# A helical minibinder for RecX

The site on the bacterial regulatory protein RecX posed a problem of mixed chemistry. Small aliphatic side chains and a tryptophan lay among arginines and glutamates, so a binder had to cover a greasy surface while accommodating charges of both signs. Every statement here about binding traces back to a computer prediction, as does every structure, and nothing was measured.

Target sequence: MRKQTSSSSTATERRVQIEATCLRLLARREHSRKELLDKLALRGFQHEEVEPVIAEMAEQNWQNDERYAECYVRQRISAGYGPIRIKFELQQRGIDSVDLDTQAEAQGGWQNLLMDVYCRKYGEETSLTQNEWLKRSRFLQQRGFSGEMIRRLFAELKIKFVR

Starting binder, 87 residues: MTEREWREIIEDLEEFEEQAEKILSMMDHIRREIIKRIRRRRRGESTEEDERRLRRLIQLLIFLMKRFLEAVDEEEKRFRRLERRMR

In the starting model, the binder's first helix lay against target Leu23, Leu26, Ala27, Glu30 and Trp62. Its second ran along the target from Glu13 to Arg28. Each mutant was built on the incumbent, the best design up to that point, and compared with it.

## The first helix near target Glu30

Predicted engagement of the target by the K22L+L64N mutant waned sharply, and no reliable pose emerged. Binder Lys22 had formed a salt bridge with target Glu30, hydrogen-bonded to the backbone of Leu26 and rested against Trp62, while binder Leu64 only grazed target Ala27. Leucine cannot supply the lysine's polar bonds, a plausible cause, although the change at 64 may have contributed.

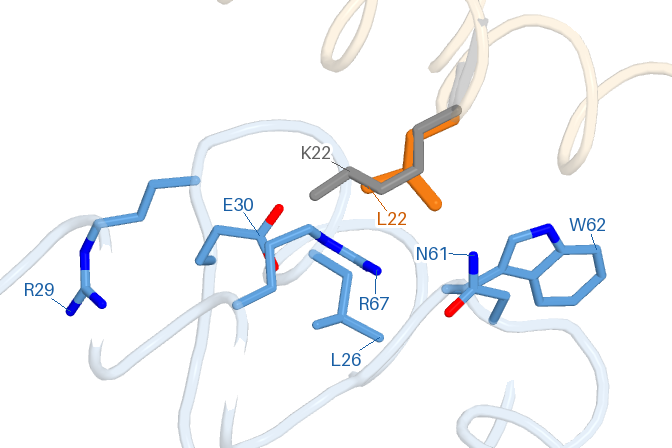
K22L laid onto the earlier pose near target Leu26, Glu30 and Trp62, with the old side chain gray, the new one orange and target residues blue. Here and below, any dashes link polar atoms that lie close in one sampled model; the text goes by what most predictions agree on, which may be fewer bonds.

The binder with E18H was expected to bind more avidly than the incumbent. Binder Glu18 had paired with target Arg67, but at the price of sitting near the like charge of target Glu30. Histidine hydrogen-bonded to both and still lay against the arginine. A largely neutral ring that can donate and accept hydrogen bonds probably suited this spot between opposite charges. E18H was carried forward.

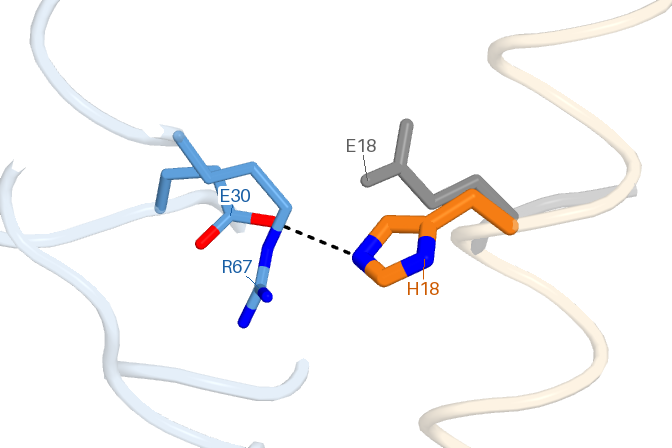
E18H beside target Glu30 and Arg67.

## Contacts along both helices

With R7V+R53P+F63G introduced, predicted binding stayed about the same, and the incumbent was kept. Binder Val7 gave up a marginal contact with target Ala106, Pro53 still touched target Val16, and Gly63 lost the phenylalanine's packing against target Arg24 and Arg28. Elsewhere, binder His29 gained a hydrogen bond to target Glu19, and binder Arg52 and Leu57 settled against target Glu13 and Val16, respectively. These gains may have offset the missing ring.

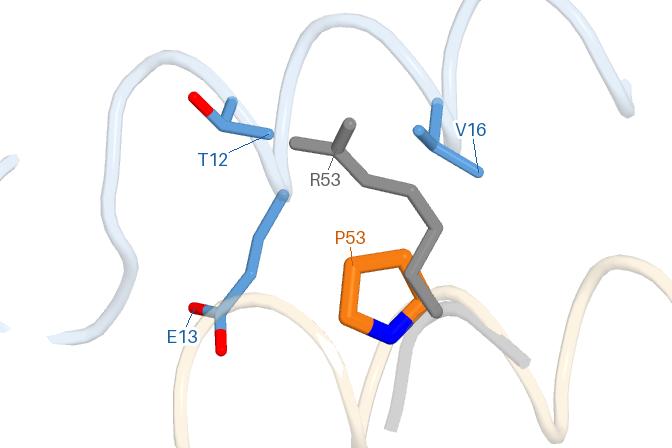
R53P near target Thr12, Glu13 and Val16.

Modelled engagement by K22Y+H29V fell steeply, leaving no dependable pose. Binder Lys22 and His29 had both leaned on target Trp62. Tyrosine lacks the charge to pair with target Glu30, and valine has less reach than histidine, so either change could have been responsible.

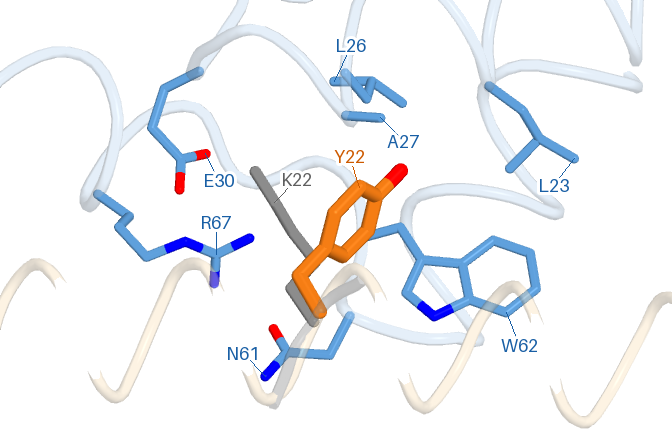
K22Y laid onto the earlier pose near target Leu26, Glu30 and Trp62.

The K22N+F63E mutant was predicted to bind less avidly than the incumbent. Binder Asn22 touched target Trp62 and hydrogen-bonded to its backbone, but the links to target Glu30 and Leu26 were gone, as were binder His18's contacts with target Glu30 and Arg67. Binder Glu63 formed a salt bridge with target Arg24 while losing Arg28, and binder Gln19 bonded to the target's Arg28 backbone. The new bonds apparently did not repay the losses around Glu30.

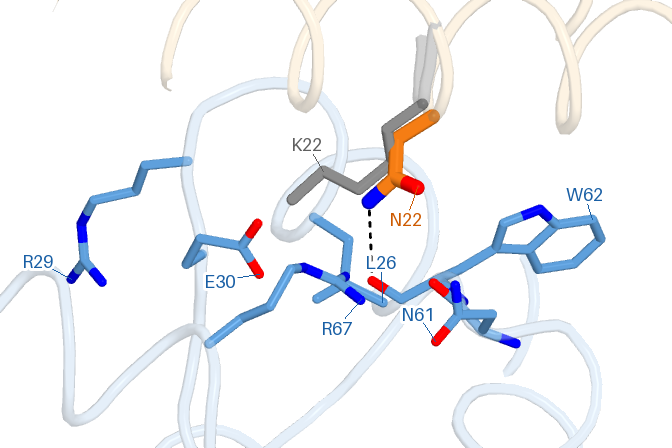
K22N among target Leu26, Glu30, Trp62 and Arg67.

Introducing Q19R weakened predicted binding. Old and new side chains alike only brushed target Ala27 and Arg28, but binder Arg67 lost its packing and backbone hydrogen bond with target Ala27. An added positive charge near target Arg28 may have unsettled this edge of the interface.

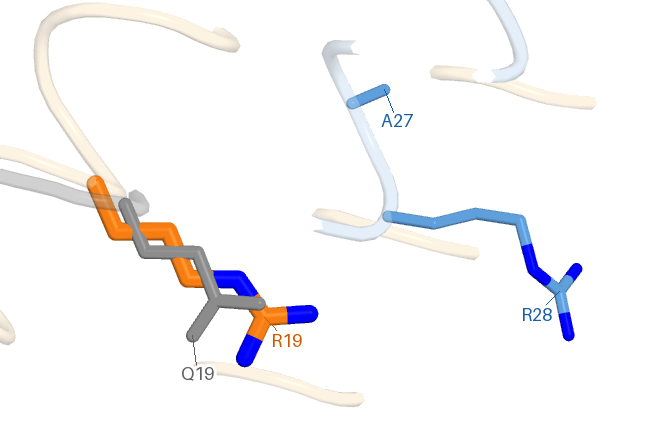
Q19R beside target Ala27 and Arg28.

## The second helix near target Glu13

Predicted engagement by E49N+R53E intensified. Binder Glu49 had been at the fringe of target Thr12 and Glu13, whereas neutral Asn49 packed against Glu13. Binder Arg53 had touched only target Val16, while Glu53 also reached Thr12 and Glu13 and hydrogen-bonded to the latter's backbone. Binder His29 gained a hydrogen bond to target Glu19, though binder Leu60 slipped off target Arg24. A closer fit at this end of the target helix probably helped, but neither change was tested alone. Both were carried forward.

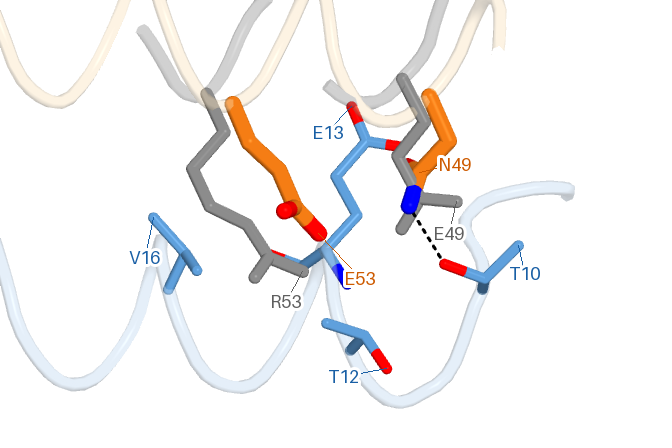
R53E and E49N near target Thr10, Thr12, Glu13 and Val16.

## Basic and hydrophobic side chains across the interface

The binder with K22A+R56K+R67M was expected to bind less avidly than the incumbent. Binder Ala22 retained only a faint touch on target Trp62. Binder Lys56 skimmed target Gln17, where arginine had covered Val16, Gln17 and Ala20. Binder Met67 still lay on target Ala27 and Arg28 but could not donate the hydrogen bond to the backbone. Each change removed something, and a new contact between binder Glu11 and target Arg74 evidently did not compensate.

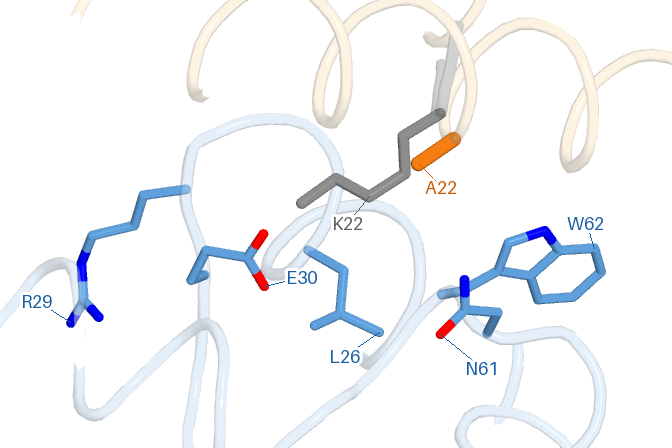
K22A near target Leu26, Glu30 and Trp62.

When F63K was introduced, predicted binding weakened greatly and the pose became uncertain. Binder Phe63 had rested against target Arg24 and Arg28. Since glycine had been tolerated here in another mutant, placing a positive charge between arginines was a likelier cause than losing the ring.

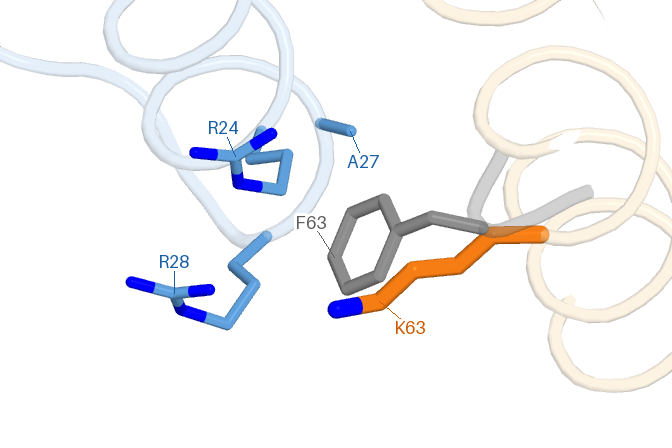
F63K beside target Arg24, Ala27 and Arg28.

Computed engagement by R52Q+L64F dropped markedly, with no trustworthy pose. Glutamine could not reproduce binder Arg52's salt bridge to target Glu13. Binder Leu64 had been just within reach of target Leu23 and Ala27, where a phenyl ring might have been too bulky. The two effects could not be separated.

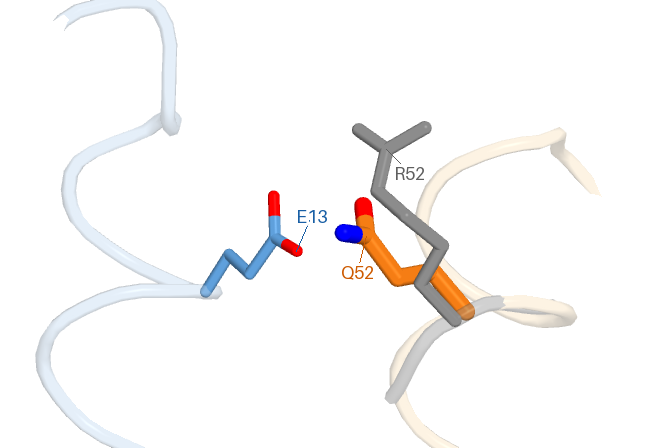
R52Q laid onto the earlier pose beside target Glu13.

The R7Y+F63N mutant was predicted to bind far less avidly than the incumbent and had no settled pose. Binder Arg7 had scarcely met target Ala106, while Phe63 had covered target Arg24 and Arg28. A short polar amide may fit poorly there, but the earlier tolerance of glycine meant that ring loss was an incomplete explanation, and Tyr7 could not be excluded.

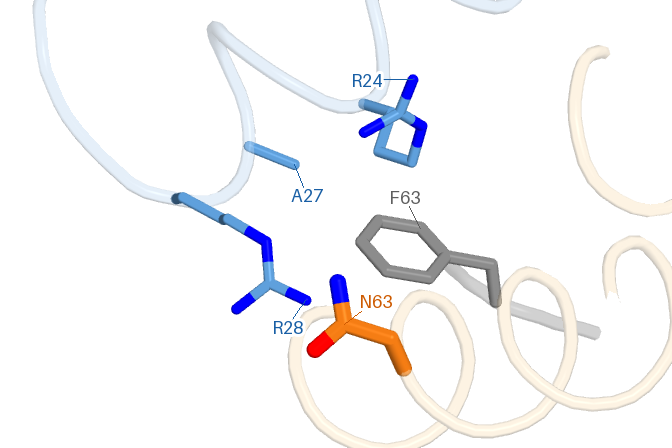
F63N beside target Arg24, Ala27 and Arg28.

Adding M26Q+N49R greatly weakened predicted binding, and the model found no convincing pose. Binder Met26 had nestled among target Leu23, Leu26, Ala27 and Trp62, where burying glutamine's amide would probably be costly. Arginine also put a much longer side chain where binder Asn49 had met target Glu13, so methionine's importance remained an inference.

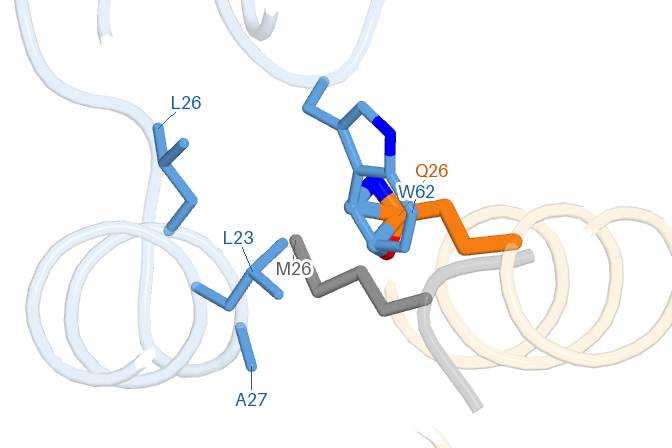
M26Q among target Leu23, Leu26, Ala27 and Trp62.

## The margins of the interface

Predicted engagement by W6K+E17Q+Q59D intensified. Binder positions 6 and 17 had no persistent target contact before or after, and Asp59, like Gln59, only grazed target Arg24. The contacts did not explain the gain, although an acid near that arginine might have offered some attraction. All three changes were carried forward.

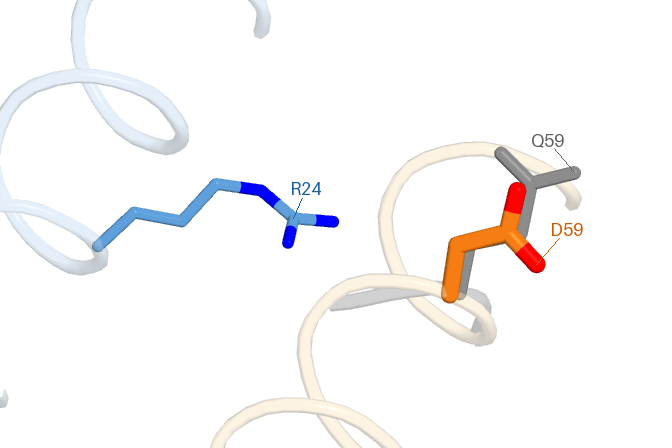
Q59D beside target Arg24.

The binder with E15F+Q19L was expected to bind much less avidly than the incumbent, and its placement was unresolved. Binder Glu15 had made no lasting contact, and Gln19 had only brushed target Ala27 and Arg28. Those sparse contacts left the result unexplained, though hydrophobic side chains may suit this charged rim poorly.

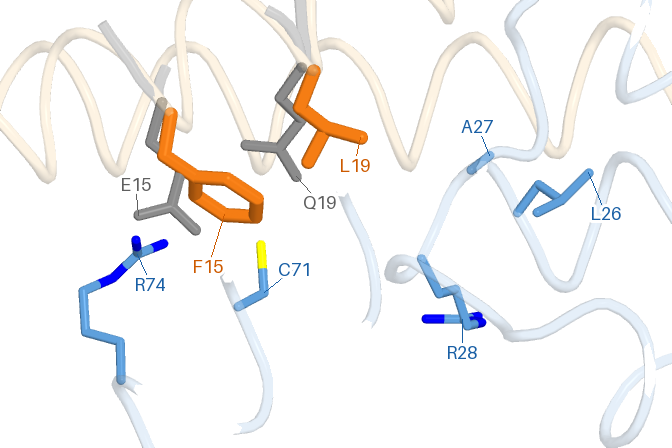
E15F and Q19L laid onto the earlier pose near target Ala27, Arg28 and Arg74.

## Side-chain length, backbone and charge

With E53D introduced, predicted binding stayed about the same, and Glu53 was kept. The shorter binder Asp53 held target Val16 but lost Thr12 and Glu13. Binder Arg52 also lost its salt bridge to target Glu13, and binder Arg56 its contact with target Ala20. These interactions therefore seemed dispensable, which cast doubt on the salt bridge as the cause of the R52Q+L64F result.

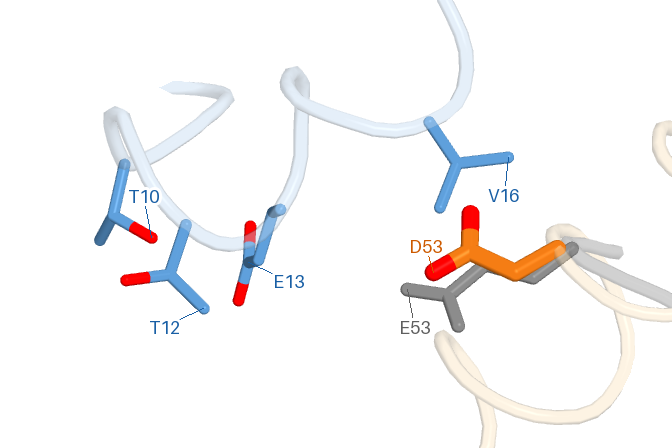
E53D near target Thr12, Glu13 and Val16.

Modelled engagement by I23P waned sharply. Binder Ile23 had made only slight contact with target Ala27, and proline made none that persisted. So small a loss pointed instead to the backbone: proline lacks the amide hydrogen needed within a helix and may have distorted the segment bearing binder Lys22 and Met26.

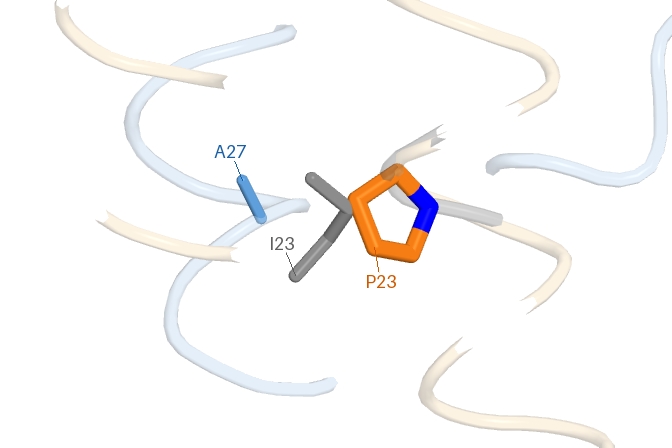
I23P beside target Ala27.

The R56D mutant was expected to bind about as avidly as the incumbent and was not adopted. Binder Arg56 had lain across target Val16, Gln17 and Ala20, whereas aspartate lost that packing and sat near the like charge of target Glu13. The contacts did not explain this tolerance, which suggested that R56K had contributed little to the earlier decline with K22A+R56K+R67M.

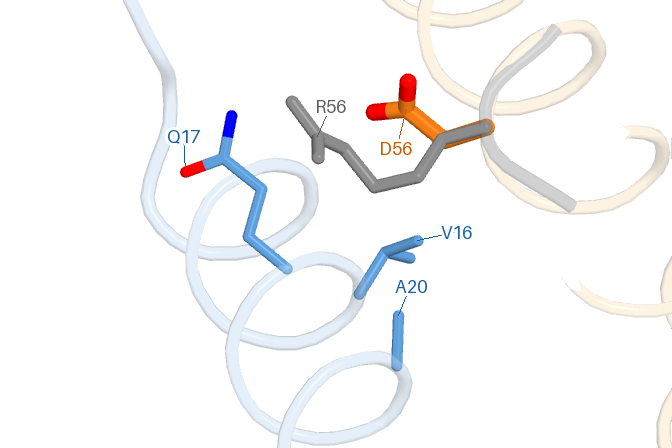
R56D near target Val16, Gln17 and Ala20.

Introducing K22E weakened predicted binding severely, and no credible pose remained. Binder Lys22 had bonded to target Glu30 and the Leu26 backbone and packed against Trp62, despite the nearby positive charge of target Arg67. Glutamate would face Glu30 with a like charge and could not donate to the backbone carbonyl. This change isolated position 22 and agreed with every other mutant that had replaced the lysine.

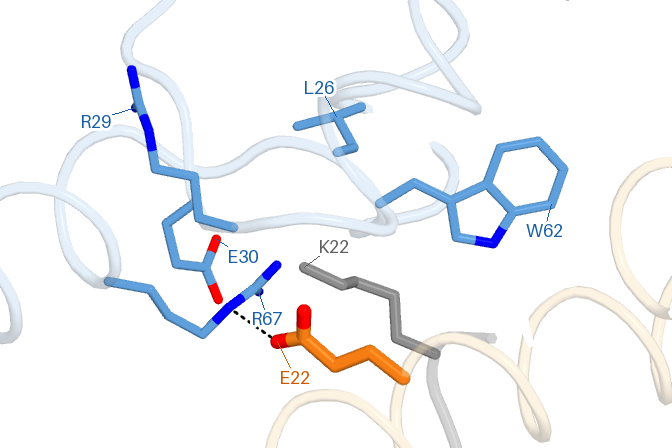
K22E among target Leu26, Glu30, Trp62 and Arg67.

## What the RecX surface favored

The best design combined W6K+E17Q+E18H+E49N+R53E+Q59D. It had a confidently modelled interface and was predicted to bind far better than the starting binder.

Final sequence: MTEREKREIIEDLEEFQHQAEKILSMMDHIRREIIKRIRRRRRGESTENDERELRRLIDLLIFLMKRFLEAVDEEEKRFRRLERRMR

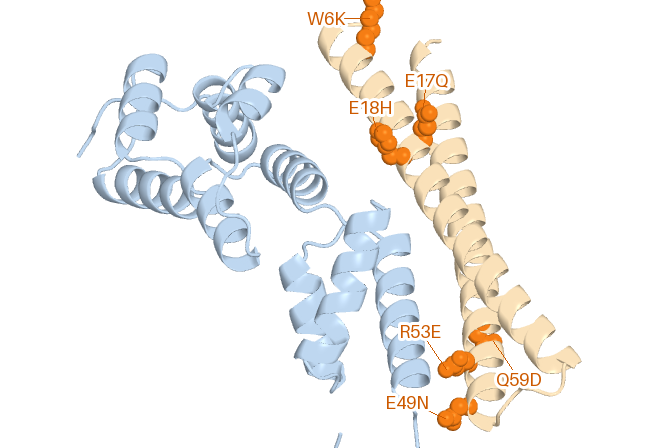
The final complex, with the target pale blue, the binder pale orange and side chains that differ from the start shown as orange spheres.

The predictions most clearly favored lysine at binder position 22, able to reach target Glu30, the Leu26 backbone and Trp62. Beside it, binder Met26 filled the hydrophobic patch, Ser25 and His29 met target Trp62, and Ile30 and Leu60 covered target Leu23, although none of these was varied alone. Histidine was preferred to glutamate at binder position 18, even though its contacts were not evident in the final model.

On the second helix, the models supported an uncharged ring at position 63 against target Arg24 and Arg28, without strictly requiring it, and kept binder Arg67 as a hydrogen-bond donor to the target's Ala27 backbone. Binder Asn49 and Glu53 were favored as a pair near target Thr10 to Val16, while positions 53 and 56 each tolerated aspartate.

The predictions argued against replacing binder Lys22, putting positive charge at binder positions 19 or 63 near the target's arginines, and placing proline at position 23. Polar residues at 26, substitutions at 64 and hydrophobic residues at 15 and 19 also looked unfavorable, but only in combination with other changes.